Mutating an antibody Fv against a hemerythrin-like protein

An isoleucine at the very end of the target chain stood out in this binding site, with residues from both antibody chains gathered around it in the starting model. The target was a hemerythrin-like domain-containing protein from Bacteroidota, and the site was largely helical, mixing hydrophobic and charged side chains.

Target sequence: MNNLEWSSTYETGIGKIDNQHKNFLEIITTIQKVEKENSDVKKVMRTINELVKYAQYHFLSEENFMEEINYPEFQLHKQLHYKLIELLNIEKNNLELNQISLSHFLDFAVNWFKNHTVNEDKKIAEFFRAQI

Starting Fv: VH: DVQLQESGPSLVKPSQTLSLTCSVTGDSIAKLVWSWIRKFPGNRLEYMGYVFKDDDTGYNPSLKSRISITRDTSKNQYYLDLNSVTTEDTATYYCANQGRRYWGQGTLVTVSA VL: DIVLTQSPATLSVTPGNSVSLSCRASQSVSSPLHWYQQKSHESPRLLIKYASTLLSGIPSRFSGSGSGTDFTLSINSVETEDFGMYFCQQFKSTSLTFGGGTKLEIK

Co-folded model of the target and the binder:
Amino acid sequence: MNNLEWSSTYETGIGKIDNQHKNFLEIITTIQKVEKENSDVKKVMRTINELVKYAQYHFLSEENFMEEINYPEFQLHKQLHYKLIELLNIEKNNLELNQISLSHFLDFAVNWFKNHTVNEDKKIAEFFRAQI
Amino acid sequence: DVQLQESGPSLVKPSQTLSLTCSVTGDSIAKLVWSWIRKFPGNRLEYMGYVFKDDDTGYNPSLKSRISITRDTSKNQYYLDLNSVTTEDTATYYCANQGRRYWGQGTLVTVSA
Amino acid sequence: DIVLTQSPATLSVTPGNSVSLSCRASQSVSSPLHWYQQKSHESPRLLIKYASTLLSGIPSRFSGSGSGTDFTLSINSVETEDFGMYFCQQFKSTSLTFGGGTKLEIK
């Protein structure tokens, strides 16, 4: 359905950040595989919980990096992370209540990830390259 | 003010490893980005790579198979190792602090049989 | 890689006159571009960050302008201590590159 393969257009050039972005997409691929194999709803929801927790871990890791390099837009970017996690949790809750489909949730998660990576995370990498 | 000083051999034979030390005073290397740049005969500059906290590194792709940058925070020094050198690696080697505001004096390394 | 082409390769000027040094990028860089000065027997020093931001301690006769692919370093009323090499450097891409330099020399 959606192209979940890693693309060079998502690359920041910071290995730790890029590896975590790849891992996030890999969890989404796992959810699609579990659903396609007609697996039980509990297993699907456990993997969705893993996705949300991985997103929180990744944003904290990214925030620690921004602080370490003295990224000037750190507070603004941290605020974006907070809002993105809030949105992801709302969509997860709607999925749990059967108010949206799994396909809708996964499309949301992919677009949510791509937009943040392309629009905001590359600015961190550009600032870091000015430091090196 | 930060001061950086390169040290190491001025002559290296082809196929050997070029090893340089950057000694830093006036700031700690523990939390900042520290880099290596080289200047070839003819004034061409080439960015080589950096080392950061937790020994995080990034290298110029053209050198990635041959380069290693490491640090020793207890000595406030960081290091360049360039493997399998050829005469085309003859250059003046500079270390530089975060943002490349301050550079060392540079050390000429000649690769010759 | 983004290639930076600096022109002229050598620029001869009488002190007191003004000059402009060109840096052209093979692809758009926007503003991630720095300018460096290297005098004879000295290490490079950073003059201008992000195409146009002058570092503190650098004389106000230096200025930078441009965006995208065409960048200019200007020196109003060149002084004898300004002679030397000038390099531009981009960090838009993950492969940081330098221009070939312009030698500013006395006429």
């Amino acid at each position: 359905m959606n192209n979940l393969e890693w693309s060079s257009t998502y690359e920041t050039g910071i290995g730790k950040i890029d590896n975590q972005h790849k891992n996030f997409l890999e969890i989404i691929t796992t959810i699609q595989k579990v659903e396609k194999e007609n697996s039980d709803v509990k297993k699907v929801m456990r993997t969705i919980n893993e996705l949300v927790k991985y997103a929180q871990y990744h944003f904290l890791s990214e925030e620690n990096f921004m602080e370490e390099i003295n990224y000037p837009e750190f507070q603004l970017h941290k605020q974006l992370h907070y809002k993105l996690i809030e949105l992801l949790n709302i969509e997860k809750n709607n999925l749990e209540l059967n108010q949206i489909s799994l396909s809708h949730f996964l499309d949301f998660a992919v677009n949510w990830f791509k937009n943040h990576t392309v629009n905001e995370d590359k600015k961190i990498a550009e600032f870091f390259r000015a430091q090196i | 003010d930060v001061q950086l000083q390169e040290s190491g051999p001025s002559l290296v034979k082809p196929s050997q490893t070029l090893s340089l030390t950057c000694s830093v005073t006036g700031d700690s290397i523990a939390k900042l980005v520290w880099s290596w740049i080289r200047k070839f005969p003819g004034n061409r500059l080439e960015y080589m790579g950096y080392v950061f906290k937790d020994d995080d590194t990034g290298y110029n792709p053209s050198l990635k198979s041959r380069i290693s940058i490491t640090r020793d925070t207890s000595k406030n020094q960081y290091y360049l190792d360039l493997n399998s050198v050829t005469t085309e690696d003859t250059a003046t080697y500079y270390c530089a602090n975060q943002g490349r505001r301050y550079w060392g004096q540079g050390t000429l390394v000649t690769v010759s049989a | 890689d983004i290639v930076l082409t600096q022109s002229p390769a050598t620029l001869s000027v009488t002190p007191g006159n003004s000059v402009s040094l060109s840096c052209r990028a093979s692809q758009s860089v926007s503003s991630p571009l720095h300018w460096y000065q290297q005098k004879s027997h000295e290490s490079p020093r950073l003059l201008i960050k992000y195409a146009s931001t002058l570092l503190s301690g650098i004389p106000s006769r230096f200025s930078g302008s441009g965006s995208g692919t065409d960048f200019t370093l200007s020196i109003n009323s060149v002084e004898t201590e300004d002679f030397g090499m000038y390099f531009c450097q981009q960090f838009k891409s993950t492969s940081l590159t330098f221009g070939g330099g312009t030698k500013l020399e006395i006429k």

Structures and outcomes alike were computed, not measured, so every verdict on binding is a prediction from scoring a modelled interface. The prefixes H: and L: mark the antibody's heavy and light chains, and target residues have no prefix. Numbering runs sequentially along each chain. Each variant was built on the current lead and compared with it.

1. The first variant combined H:Y50→L in CDR-H2, L:P32→V in CDR-L1 and L:F91→Y in CDR-L3. H:Y50 had rested against F128 and I132, and L:P32 against E126. L:F91 had contacted E126, R129 and A130, with its backbone hydrogen-bonded to R129. The combination was predicted to be deleterious and was dropped. No reliable pose emerged, and the loss could not be assigned to any one mutation.

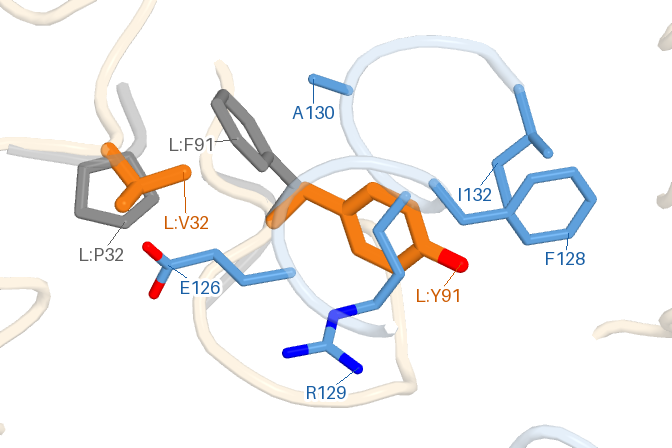
L:F91→Y and L:P32→V are overlaid on the earlier pose near E126, R129 and A130, with old side chains gray, new ones orange and target residues blue. Each close-up shows one of several predicted models, with close polar atoms joined by dashes; the text counts only contacts that most of the models share.

2. L:S93→R changed a CDR-L3 residue whose backbone had hydrogen-bonded to R129. It was predicted to be neutral, so the current lead stayed. The new arginine only grazed R129, while the framework residue H:Y47 gained a hydrogen bond to the I132 backbone. The gain may have offset the lost bond.

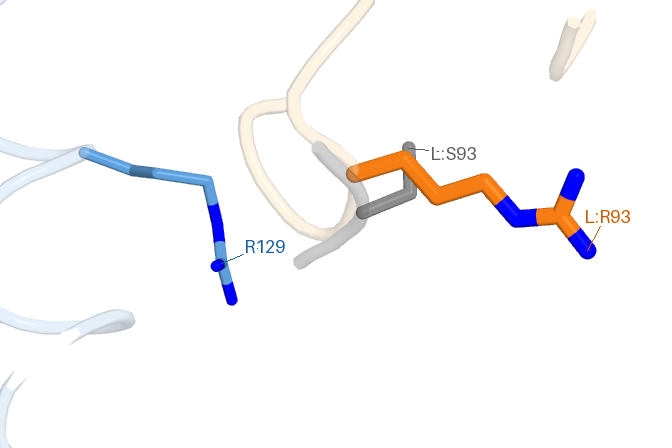
L:S93→R is shown beside R129.

3. L:T94→I replaced a CDR-L3 threonine that had lain against G13. The variant was superior by the score and became the current lead. Isoleucine made only glancing contact with G13 and R129, and the bond from H:Y47 to the I132 backbone appeared again. The mutation kept a branched side chain while removing a hydroxyl, but the contacts did not clearly explain the benefit.

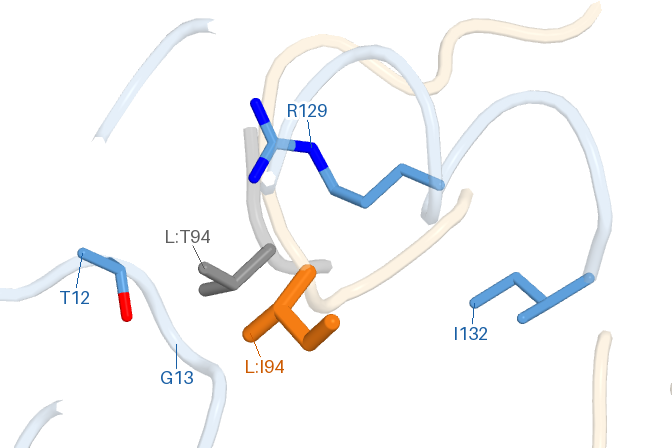
L:T94→I is shown with T12, G13, R129 and I132.

4. L:L96→W put an indole ring in CDR-L3 where leucine had touched I132. This was expected to reduce affinity sharply, and leucine was retained. Modelling gave no dependable binding pose. Plausibly, the space beside the target's chain end could not accommodate so large a ring.

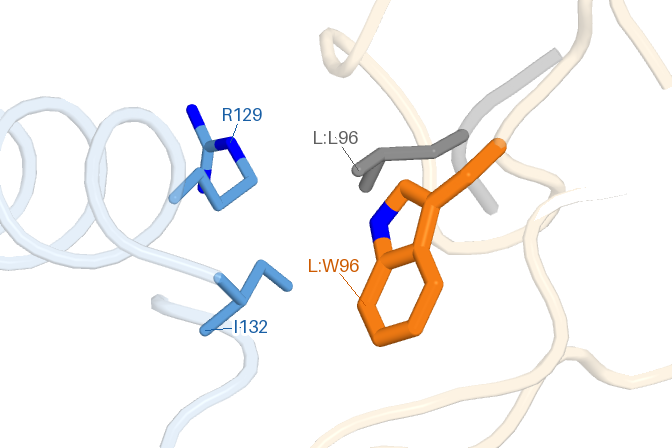
L:L96→W is overlaid on the earlier pose beside R129 and I132.

5. H:Q98→R altered a CDR-H3 residue that had only brushed Q131. Predicted to be beneficial, it was carried forward. Arginine touched Q131 just as lightly, so direct contact did not account for the gain. Longer-range attraction to the target's terminal carboxylate was one possibility.

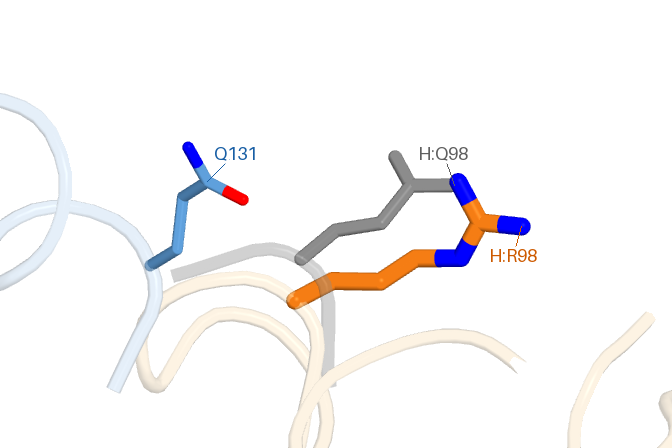
H:Q98→R is shown next to Q131.

6. This variant joined H:K31→R and H:V33→P in CDR-H1 with H:R98→K and H:G99→K in CDR-H3. H:K31 had lacked a consistent partner, and H:V33 had contacted F128, Q131 and I132. H:R98 had skimmed Q131, to which H:G99 was bonded backbone to backbone. The set was expected to enhance affinity and became the current lead. H:R31 just reached E68, H:P33 preserved valine's contacts, H:K98 settled against I132, and H:K99 added packing with Q131 while keeping the backbone bond. Elsewhere, H:D56 gained hydrogen bonds to the G15 and K16 backbones, and H:T57 formed a backbone bond with G15. H:Y47 lost its bond to I132, and H:R100 lost its bonds to the R129 and I132 backbones. Such scattered changes suggested a shift in how the Fv sat, for which no single mutation could be credited.

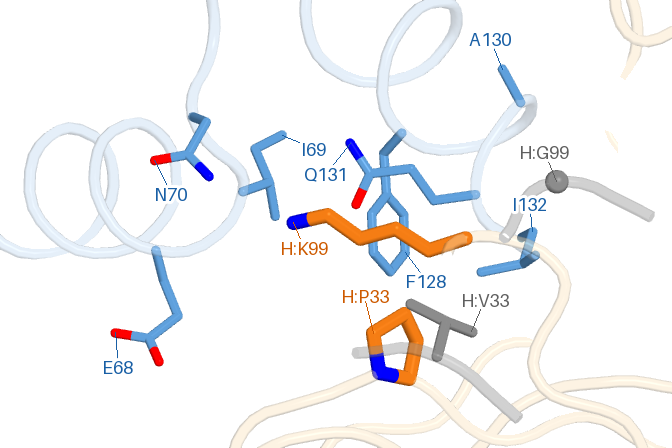
H:V33→P and H:G99→K are shown with target residues including E68, F128, Q131 and I132.

7. H:P33→L, H:Y50→V, H:D56→F and L:L96→N were tried together. H:P33 and H:Y50 had covered F128 and I132, with the proline also meeting Q131. H:D56, in CDR-H2, had bonded to the G15 and K16 backbones, and L:L96 had leaned on R129. The variant was far inferior by the score and was discarded. Its pose was too uncertain to assign contacts. Phenylalanine cannot reproduce aspartate's hydrogen bonds, although any of the mutations could have contributed.

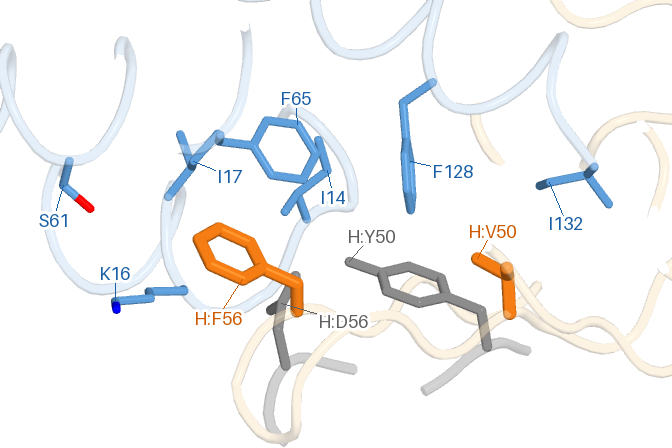
H:D56→F and H:Y50→V are shown near I14, K16, F65, F128 and I132.

8. H:S35→I in CDR-H1 accompanied H:K98→R and H:R100→K in CDR-H3. H:S35 had hydrogen-bonded to the I132 backbone, H:K98 had packed against that residue, and H:R100 no longer had a stable contact. This combination was predicted to be beneficial and was adopted. H:I35 now pressed against I132, while H:R98 both touched it and bonded to its backbone. H:K100 remained unengaged, and L:H34 gained a bond to the A130 backbone. Arginine may have taken over serine's polar role as isoleucine added hydrophobic contact, but these effects were not isolated.

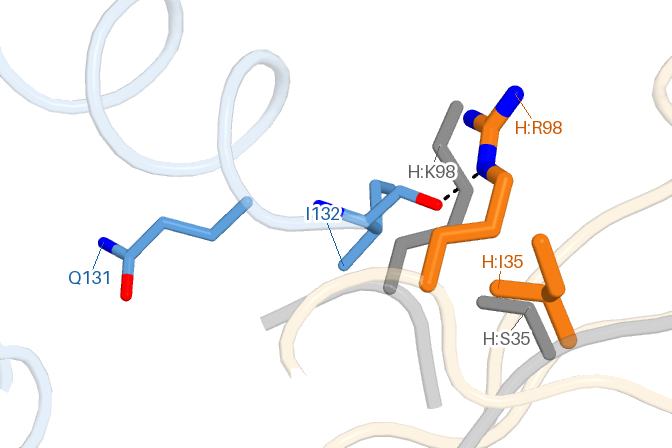
H:K98→R and H:S35→I are shown with Q131 and I132.

9. H:K99→Q removed the charge from a residue that had packed against Q131 and hydrogen-bonded to it, in addition to their backbone pairing. The score was essentially unchanged, and lysine stayed. Glutamine lost the additional bond but preserved the packing and backbone pairing, suggesting that these mattered more than the charge.

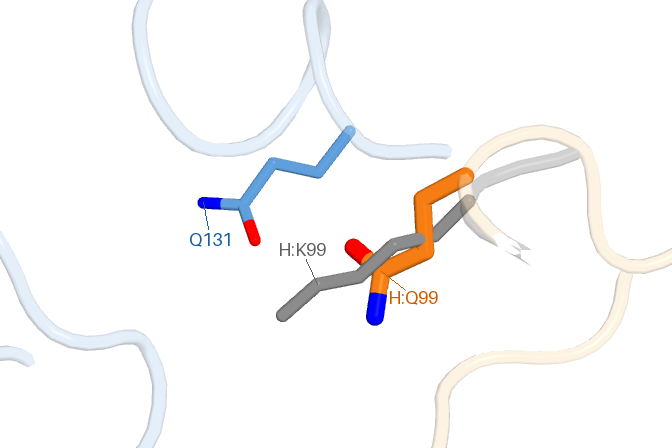
H:K99→Q is shown beside Q131.

10. H:D56→M replaced the aspartate that had bonded to the G15 and K16 backbones and rested against K16. The mutation was predicted to be strongly deleterious and was rejected. Methionine contacted F65 instead. The bond between H:T57 and G15 also vanished, as did the salt bridges from H:D54 to K16 and from H:K64 to E11. A short carboxylate suits backbone amide groups, and this one probably anchored the surrounding polar network.

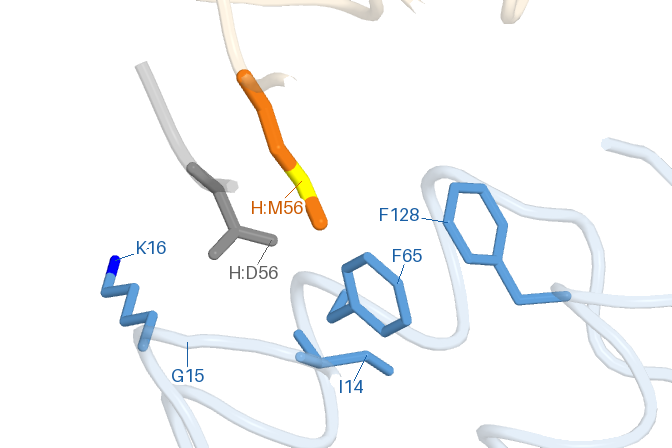
H:D56→M is shown with I14, G15, K16, F65 and F128.

11. Here the mutations were H:Y50→F, H:F52→L, H:K99→R and L:L96→V. H:Y50 had contacted F128 and I132, and its CDR-H2 neighbour H:F52 had spanned F65, E68, I69 and F128. H:K99 had held Q131, and L:L96 had met R129. A large reduction in affinity was expected, so the current lead stood. H:F50 kept tyrosine's contacts and added I14, and L:K92 gained a salt bridge with E126. However, H:L52 reached only F128, H:R99 had no lasting contact, and L:V96 scarcely met R129. Together, these losses probably outweighed the gains.

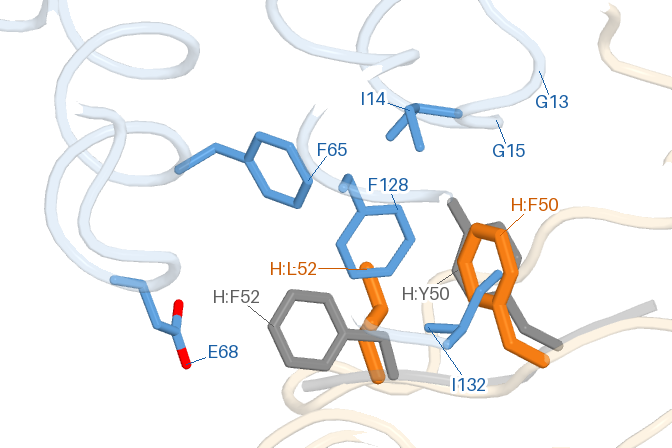
H:Y50→F and H:F52→L are shown near I14, F65, E68, F128 and I132.

12. Another variant carried H:Y50→D, H:K53→A, H:K99→N and L:L96→M. H:K53, in CDR-H2, had formed a salt bridge with E68. H:Y50 had engaged F128 and I132, H:K99 had engaged Q131, and L:L96 had touched R129. Far inferior by the score, the variant was set aside. It had no well-defined pose. Placing a charge against hydrophobic residues and deleting a salt bridge were plausible causes, though neither was tested alone.

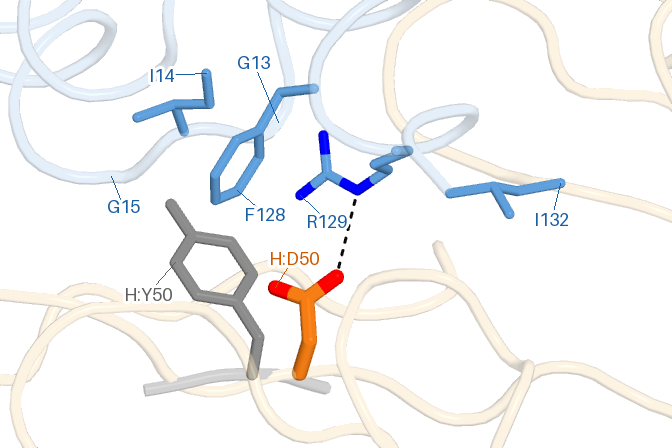
H:Y50→D is shown with target residues including I14, F128 and I132.

13. H:Y50→N, L:P32→S and L:I94→L were combined. H:Y50 had lain against F128 and I132, L:P32 against E126, and L:I94, by this stage, along E11, T12 and G13. The set was expected to reduce affinity greatly and was not kept. The Fv could not be placed with confidence. Smaller polar residues may have sacrificed packing, but leucine's different branching could also have mattered.

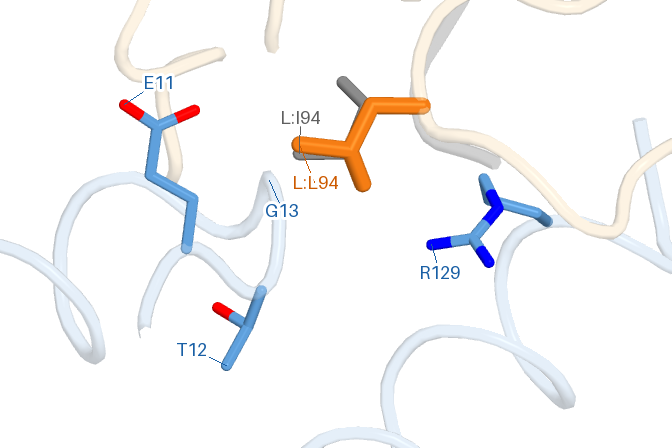
L:I94→L is shown with E11, T12, G13 and R129.

14. L:F91→L removed the ring from the CDR-L3 residue that had contacted E126, R129 and A130 and bonded to R129 through its backbone. It was predicted to be deleterious, and phenylalanine remained. Leucine still touched R129 and A130 but lost E126 and the hydrogen bond. H:K99 lost its packing and backbone bond with Q131, and L:P32 parted from E126, although H:R31 gained a salt bridge with E68. The broad ring probably helped seat the neighbouring loops on this helix.

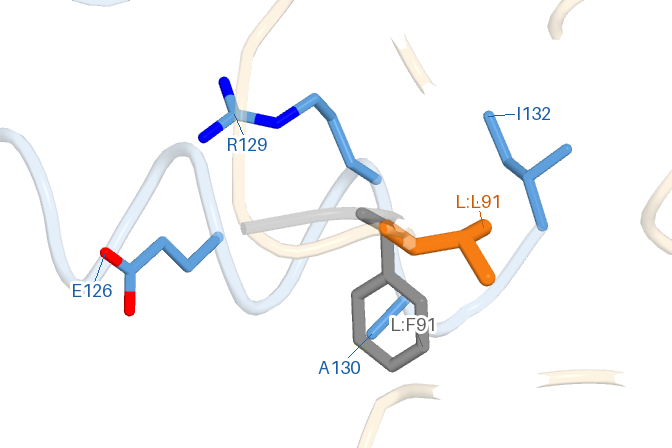
L:F91→L is shown with E126, R129, A130 and I132.

The best design overall was variant 8, which was far superior to the start by the score and had a confidently predicted interface. It carried H:K31→R, H:V33→P, H:S35→I, H:Q98→R, H:G99→K, H:R100→K and L:T94→I.

Final Fv: VH: DVQLQESGPSLVKPSQTLSLTCSVTGDSIARLPWIWIRKFPGNRLEYMGYVFKDDDTGYNPSLKSRISITRDTSKNQYYLDLNSVTTEDTATYYCANRKKRYWGQGTLVTVSA VL: DIVLTQSPATLSVTPGNSVSLSCRASQSVSSPLHWYQQKSHESPRLLIKYASTLLSGIPSRFSGSGSGTDFTLSINSVETEDFGMYFCQQFKSISLTFGGGTKLEIK

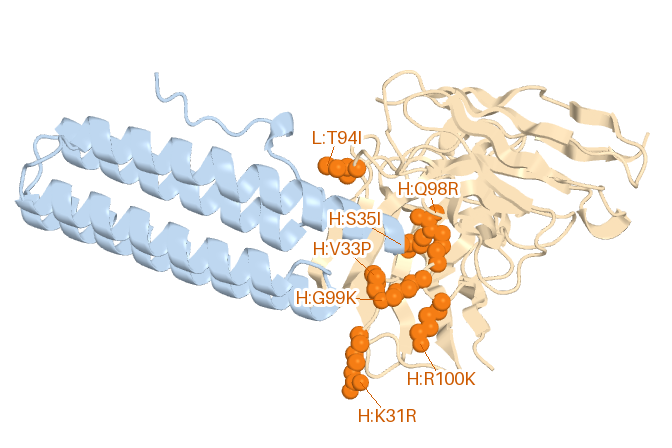
The whole final complex is shown with the target pale blue, the binder pale orange and side chains that differ from the start as orange spheres.

The predictions favored a binder that enclosed F128 and I132 with nonpolar and aromatic side chains, supplied by H:P33, H:I35, H:Y47 and H:Y50, with H:F52 extending to F65 and I69. They also favored hydrogen bonds to the backbone at the target's chain end, from arginine at H:98 and from the main chain of lysine or glutamine at H:99. Beside this core, aspartate at H:56 appeared to anchor G15 and K16, flanked by salt bridges to E11, K16 and E68. On the light chain, the preferred residues were phenylalanine at L:91, isoleucine at L:94 and leucine at L:96.

The clearest changes to avoid, each predicted to be deleterious alone, were methionine at H:56, tryptophan at L:96 and leucine at L:91. Every variant that replaced H:Y50 was also inferior by the score, but each carried other mutations, so the case for keeping that tyrosine was less direct.